The starting design was a 94-residue helical minibinder that lay against its target, a bacterial PIN domain nuclease, mainly along its own second helix.

Target sequence: MIYLTDTNVLLGAVYRADARYSSVQVAVHKLWASGHELQTTFQNFAEFWNVSTRPANRNGFGNTSAQTDTSLRYIESLFPLLPDSPDVYPVWRQLVAKYKVLGVQVHDARLVAAMIAHNVKHILTFNVTDFQRYTDEGIEVVNPATV

Starting design: DDALDHLVKKDEKLDKTDGKDKEKKKRNTRQAIRLKIFEEIQELAEEAKKKGKKEEIEKYAKKLLKYAKKYGGEGKESDIKDIEEILEELKKNN

Predicted complex (target, then binder):
């Protein structure tokens, strides 16, 4: 099966100082060993860069752009991108209306729209609460800690 | 130790197979090898700081270097550099 790998899992896969590092290593290896595929999106890579370069006192990793470039090249070798699709916008537009999505929640809805457009049923994320309402769309939310 | 060798043996066994799932299985196995090398580099760097078991650390670092060169993807040069730094640190400690 294909899992969409959320940004917080990508960060935990490469930054050993992240508290979730060990959980991500275990989960990723188990899923690969079971024959699953772990993919991600352009949105997740953009968010990865944002968080990696954000100052530590603003909940970032405080990395330079050069350090972040090195880390992202590594992540790119492990997690292929789902391709862009013209179907994402119409699905997202329906989701934000249906679930009355507010503010920054639009970004999670966009990931769900990408999953629907690509027929991806599983998302690997620590933000279980933020995606729970979308289980009615036929997605399964998987916490790395439970894998 | 045994986990990385197991993955490498799995990849080598897949080289001898034919099947439409072969390429997916090799991709997953090689992704797992790359991530395991990354994890073990970090562990080995910490062991090298403890200044014990120098010969065991050196032997394993050379093994990791071989696998990083063979299986490394876009980021293999960073792994190679990290392993070479471990080997250089071991030379400084008598």
């Amino acid at each position: 099966m294909i899992y969409l790998t959320d940004t917080n899992v990508l960060l935990g896969a490469v930054y050993r100082a992240d508290a979730r590092y060990s959980s991500v290593q275990v989960a990723v290896h188990k899923l690969w060993a079971s024959g699953h595929e772990l993919q991600t999106t352009f949105q997740n890579f953009a968010e990865f860069w944002n968080v990696s370069t954000r100052p530590a006192n603003r909940n970032g990793f405080g990395n330079t752009s050069a350090q972040t470039d090195t880390s992202l090249r590594y992540i790119e070798s492990l997690f292929p991108l789902l391709p862009d699709s013209p179907d994402v916008y119409p699905v997202w537009r329906q989701l934000v209306a249906k679930y009355k999505v507010l503010g920054v929640q639009v970004h999670d809805a966009r990931l769900v729209a990408a999953m629907i457009a690509h027929n991806v049923k599983h998302i690997l994320t620590f933000n279980v609460t933020d995606f729970q309402r979308y289980t009615d769309e036929g997605i399964e939310v998987v916490n790395p800690a439970t894998v | 130790d045994d986990a990385l060798d197991h993955l490498v043996k799995k990849d080598e066994k897949l080289d001898k197979t034919d099947g439409k799932d072969k390429e997916k299985k090799k991709r997953n196995t090689r992704q797992a090898i790359r991530l395991k090398i990354f994890e073990e580099i970090q562990e080995l760097a910490e062991e090298a700081k403890k200044k014990g078991k120098k010969e065991e650390i050196e032997k394993y670092a050379k093994k990791l270097l071989k696998y990083a060169k063979k299986y490394g993807g876009e980021g293999k040069e960073s792994d190679i550099k990290d392993i070479e730094e471990i080997l250089e640190e071991l030379k400084k400690n008598n």

All structures and binding outcomes here were computed, with each verdict resting on a predicted interface rather than a measurement.

At one end of that helix, binder Lys24 and Arg27 formed salt bridges with target Glu37. In the middle, binder Asn28, Gln31, Ala32 and Leu35 gathered around target Trp32. Further along, binder Arg34 and Phe38 met target Tyr74, and binder Gln42 rested on target Arg16. Each step below was compared with the parent sequence, meaning the best design up to that point.

With A32S+E39H, the binder was predicted to hold the target more tightly. Binder Ser32 traded alanine's packing on target Trp32 for a hydrogen bond to target His29. Binder Glu39 had only grazed target Tyr21, whereas histidine packed against its ring and hydrogen-bonded to it. Either new pairing may have outweighed the loss of binder Lys24's salt bridge. Both substitutions were kept.

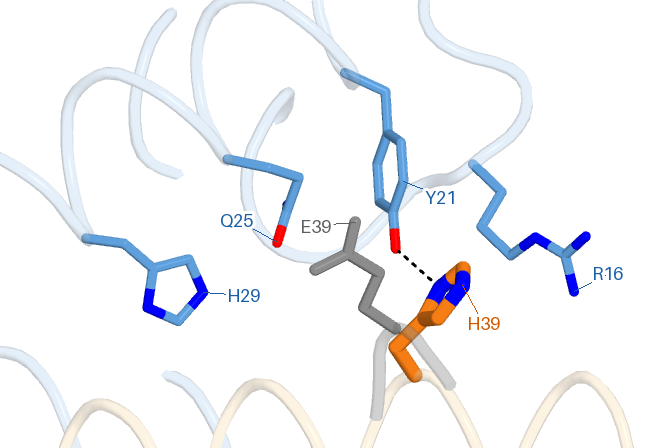
E39H near target Arg16, Tyr21, Gln25 and His29, with the old side chain gray, the new one orange and target residues blue. Dashes in these pictures mark polar contacts in a single prediction; the text goes by what most predictions agree on, which may be fewer bonds.

Swapped into the parent sequence, R34Q+E43R left predicted binding about the same. Binder Arg34 had lain against target Tyr74, Ser77 and Leu78, and the shorter glutamine hardly reached that patch. Binder Asp79 picked up a hydrogen bond to target Tyr74, perhaps compensating, while position 43 only brushed target Arg16 with either charge. The parent stayed.

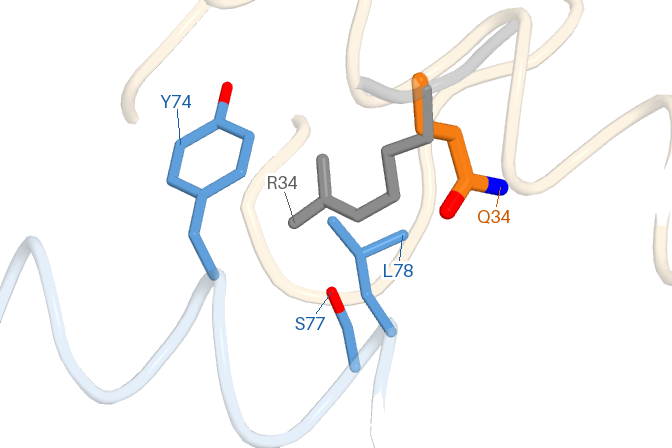
R34Q beside target Tyr74, Ser77 and Leu78.

Relative to the parent sequence, N28I+K36Q greatly weakened the predicted association. Binder Asn28 had hydrogen-bonded to the backbone of target Trp32 and His36, and binder Lys36 had leaned on target His29. Isoleucine's side chain cannot make such bonds, a plausible cause, but no reliable complex emerged to check this. The pair was dropped.

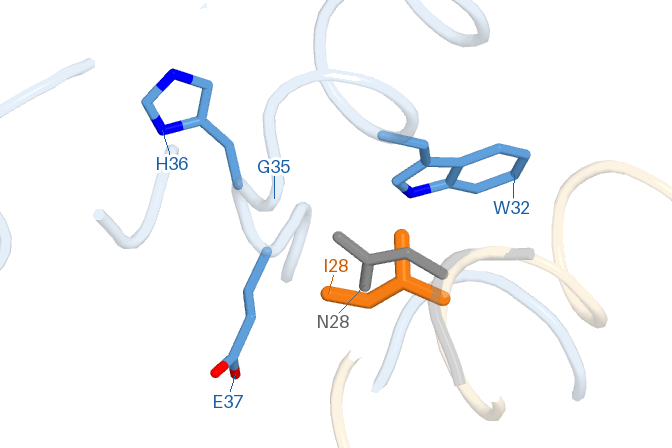
N28I with target Trp32, Gly35, His36 and Glu37.

The F38N+H39V variant was expected to bind more loosely. Binder Asn38 kept phenylalanine's contact with target Tyr74 but lost target Val14. Binder Val39, short and nonpolar, gave up histidine's hydrogen bond and packing with target Tyr21. This step could not separate the two effects, and the parent stood.

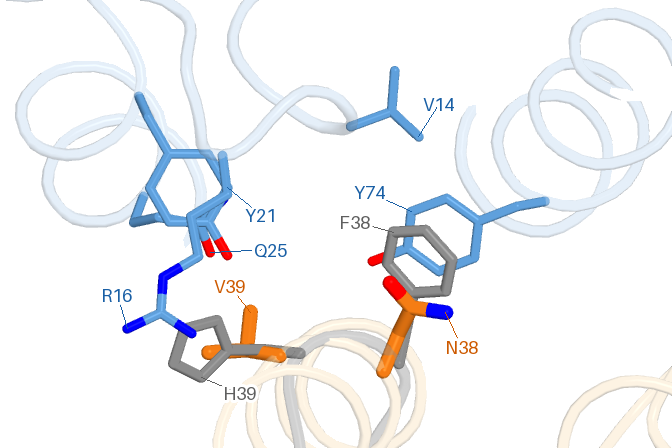
F38N+H39V among target Val14, Tyr21, Gln25 and Tyr74.

Introducing K24P+L35V severely impaired modelled binding, leaving no trustworthy placement of the binder. Binder Lys24 had hydrogen-bonded to the backbone of target Gly35, and binder Leu35 had nestled among target His29, Trp32 and Leu78. Proline disrupts helices and valine has less reach than leucine, so either could have been responsible. Neither was retained.

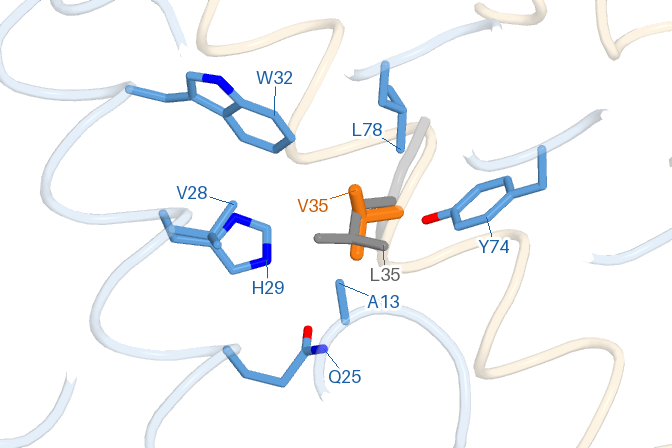
L35V facing target Val28, His29, Trp32 and Leu78.

Compared with the parent sequence, G75V strengthened the predicted association. Gly75, in a binder loop, had made no lasting contact, whereas valine packed on target Arg73 and Tyr74. Nearby, binder Arg34 shifted its hydrogen bond to the backbone of target Ser77, and binder Asp79 bonded to target Tyr74. This lone substitution earned the credit, probably by covering more of the target's nonpolar surface, and was carried forward.

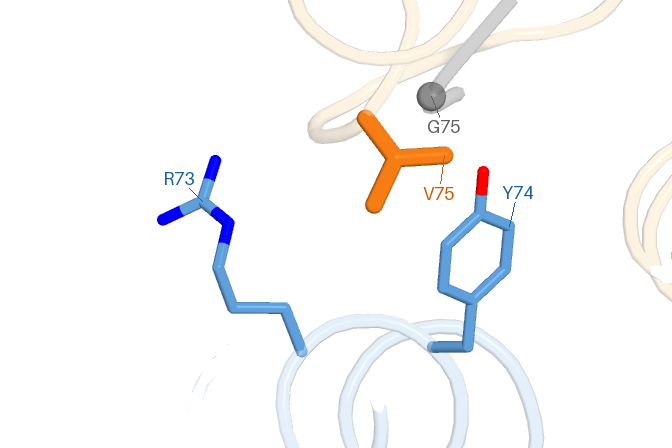
G75V by target Arg73 and Tyr74, with the old binder laid onto the new pose.

With F38W+H39I, the binder was predicted to grip more loosely. Binder Trp38 reached further than phenylalanine, adding target Thr70, Ser71 and a hydrogen bond to the backbone of target Val14. Binder Ile39 still packed on target Val14 and Tyr21, but lost the bond histidine had been making to the backbone of target Ala13. Broader contact was evidently not enough, and the parent remained.

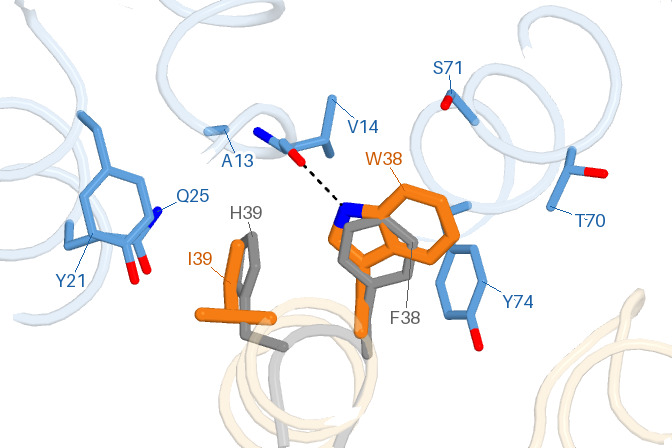
F38W+H39I among target Ala13, Val14, Tyr21, Thr70 and Tyr74.

Placed in the parent sequence, Q31I+S32F sharply reduced computed binding. Binder Gln31 had hydrogen-bonded to target Trp32 and the backbone of target Leu78, and binder Ser32 to target His29. The replacements packed on the same residues without those bonds, suggesting that hydrophobic bulk was a poor exchange for polar pairing here. Both were discarded.

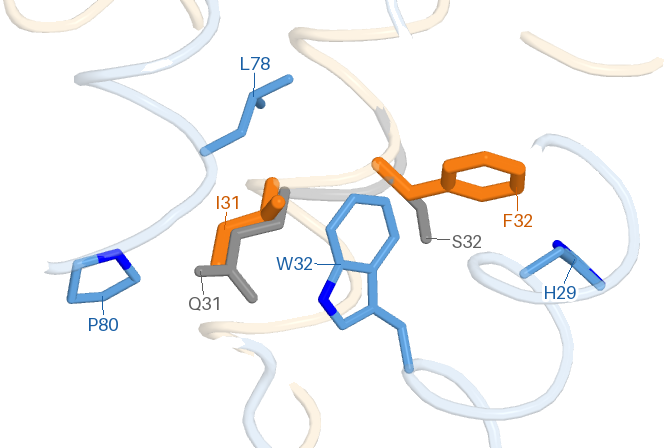
Q31I+S32F against target His29, Trp32, Leu78 and Pro80.

Relative to the parent sequence, E46Q+E74F greatly weakened the modelled association. Neutral Gln46 on the binder lost glutamate's salt bridge to target Arg16. In the binder loop, Glu74 had skimmed target Ser77, and phenylalanine found no stable partner. The lost charge pair may have mattered, though the pose also shifted, which blurred the explanation. The parent was kept.

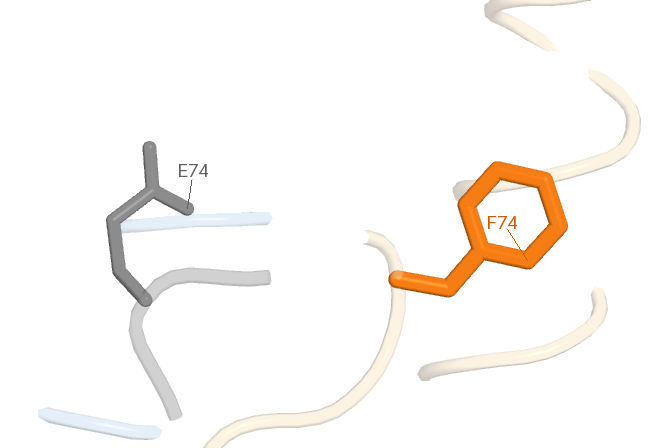
E74F, with the old binder laid onto the new pose and no target residue near enough to draw.

The R27Q+I41L variant was expected to bind far more loosely and gave no dependable pose. Binder Arg27 had formed a salt bridge with target Glu37, which glutamine cannot do, while binder Ile41 had scarcely met target Tyr74. Either the missing charge or altered packing within the binder could have contributed. The variant was set aside.

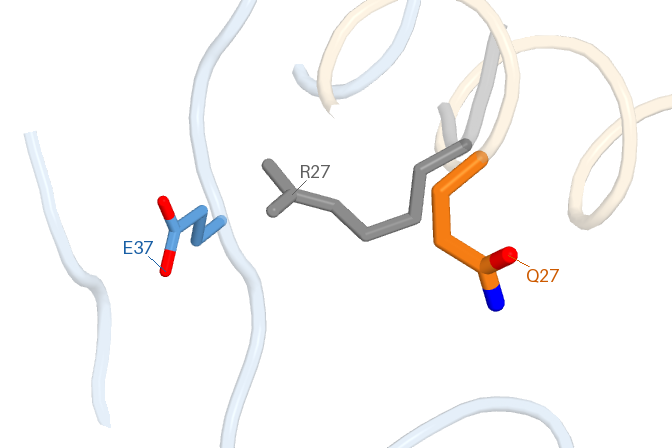
R27Q opposite target Glu37.

Swapped into the parent sequence, H39V+L90I severely impaired predicted binding. Binder Val39 still touched target Tyr21 but lost histidine's contacts with target Ala13 and Val14, while binder Glu43 gained a salt bridge to target Arg16. Position 90, in the binder's fourth helix, stayed off the interface. These contacts did not account for so large a drop, and the parent stood.

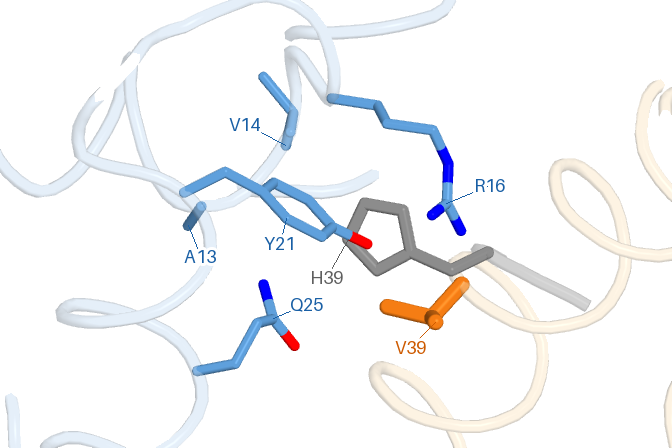
H39V near target Ala13, Val14 and Tyr21.

Against the parent sequence, N28D+S32Q weakened the computed association. Binder Asp28 lost asparagine's hold on target Trp32 and His36, plausibly because a carboxylate cannot donate hydrogen bonds to backbone carbonyls. The binder adopted a different pose, with its Gln32 meeting target Ser77 and Leu78 where serine had met target His29. Neither substitution was kept.

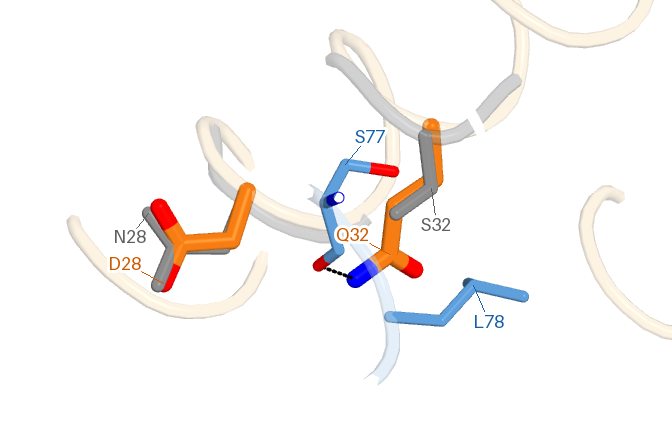
N28D+S32Q with target Ser77 and Leu78, the old binder laid onto the new pose.

With Q31K+S78D, the binder was predicted to bind more tightly. Binder Lys31 lost glutamine's hydrogen bond to target Trp32 but, unlike the earlier isoleucine, kept the bond to target Leu78's backbone along with the packing. In the binder's fourth helix, Ser78 had had no steady partner, and aspartate formed a salt bridge with target Arg73. That pairing was a likely contributor, though not tested alone. Both joined the parent sequence.

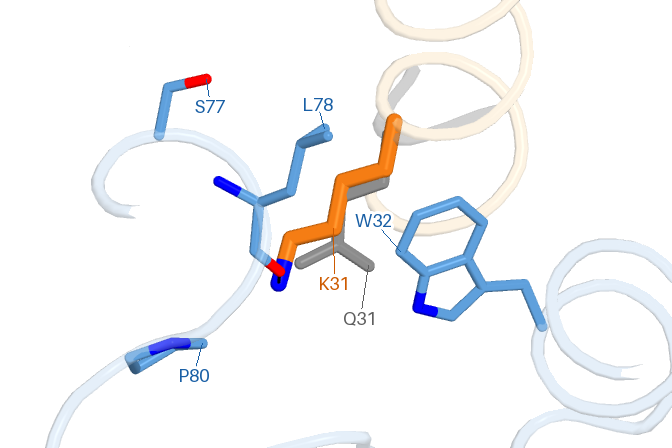
Q31K beside target Trp32, Ser77, Leu78 and Pro80.

Introducing F38N+D79M boosted modelled binding. Binder Asn38 again kept target Tyr74 and released target Val14, while binder Met79 gave up aspartate's hydrogen bond and packing with target Tyr74. These local losses did not explain the gain, although binder Leu35 now reached target Gln25 and Val28, hinting at a resettled helix. Both were carried forward. F38N had also been part of a weaker variant, so its partner substitution or background evidently mattered.

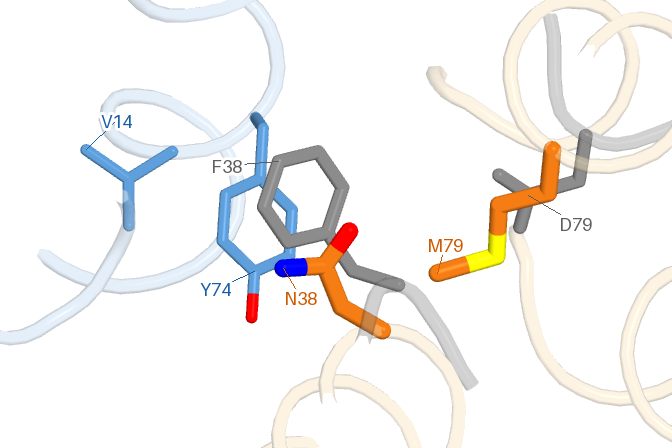
F38N+D79M near target Val14 and Tyr74.

Relative to the parent sequence, H39V+K54L weakened the predicted association. Binder His39 had been hydrogen-bonding to target Tyr21, and valine preserved only the packing. Position 54, in the binder's third helix, had no steady target contact before or after. The missing bond was the simplest explanation, and the parent remained.

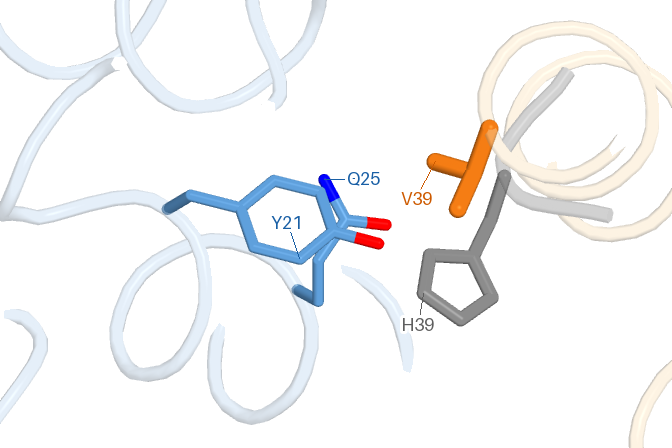
H39V beside target Tyr21 and Gln25.

The S32F+K36L variant was expected to bind much more loosely. Binder Phe32 replaced serine's hydrogen bond to target His29 with packing on target His29 and Trp32, and binder Leu36 lost lysine's faint touch on target His29. As with the earlier Phe32 variant, binder Leu35 lost target His29, suggesting that the large ring crowded its neighbor. The pair was dropped.

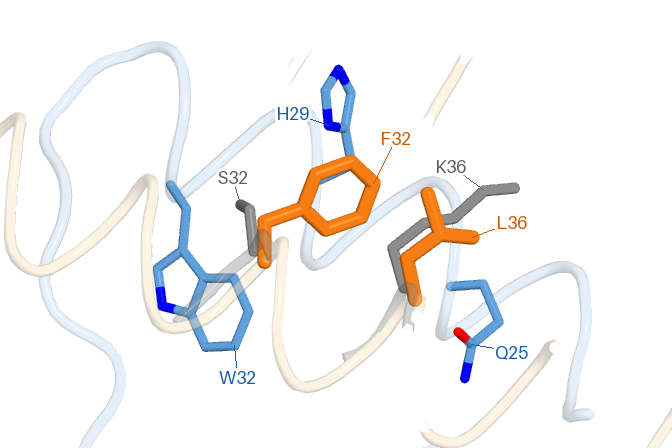
S32F+K36L facing target Gln25, His29 and Trp32.

The best design overall carried Q31K+A32S+F38N+E39H+G75V+S78D+D79M. It had a confidently modelled interface and was predicted to bind far better than the start.

Final design: DDALDHLVKKDEKLDKTDGKDKEKKKRNTRKSIRLKINHEIQELAEEAKKKGKKEEIEKYAKKLLKYAKKYGGEVKEDMIKDIEEILEELKKNN

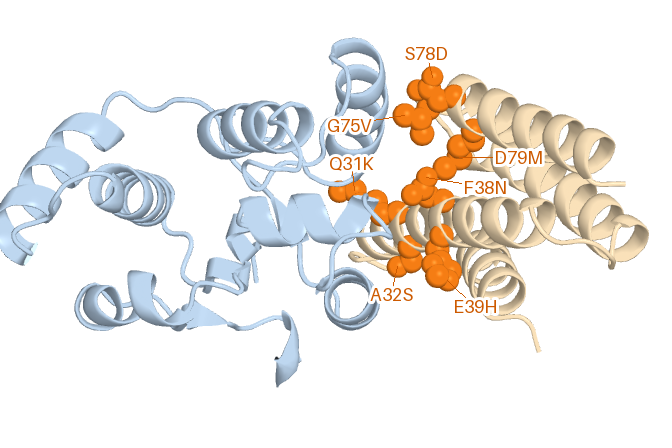
The whole final complex, with the target pale blue, the binder pale orange and side chains that differ from the start as orange spheres.

The predictions favored a helix that set Leu35 against target Gln25, Val28, His29 and Trp32, flanked by hydrogen-bonding side chains. On the binder, these were Asn28 for the target backbone at Trp32 and His36, lysine or glutamine at 31 for the backbone of target Leu78, a small serine at 32 for target His29, and histidine at 39 for target Tyr21. Beyond that helix, they favored valine at 75 and aspartate at 78, both addressing target Arg73. Acidic side chains near target Arg16 also appeared useful, while binder positions 34 and 38 seemed more accommodating.

The predictions disfavored variants with aliphatic residues at binder position 39, larger side chains at 32, or replacements for Asn28. Proline at 24, valine at 35, isoleucine at 31 and loss of charge at 27 or 46 also accompanied large predicted losses. Because all of these came in pairs, they remain cautions rather than isolated effects.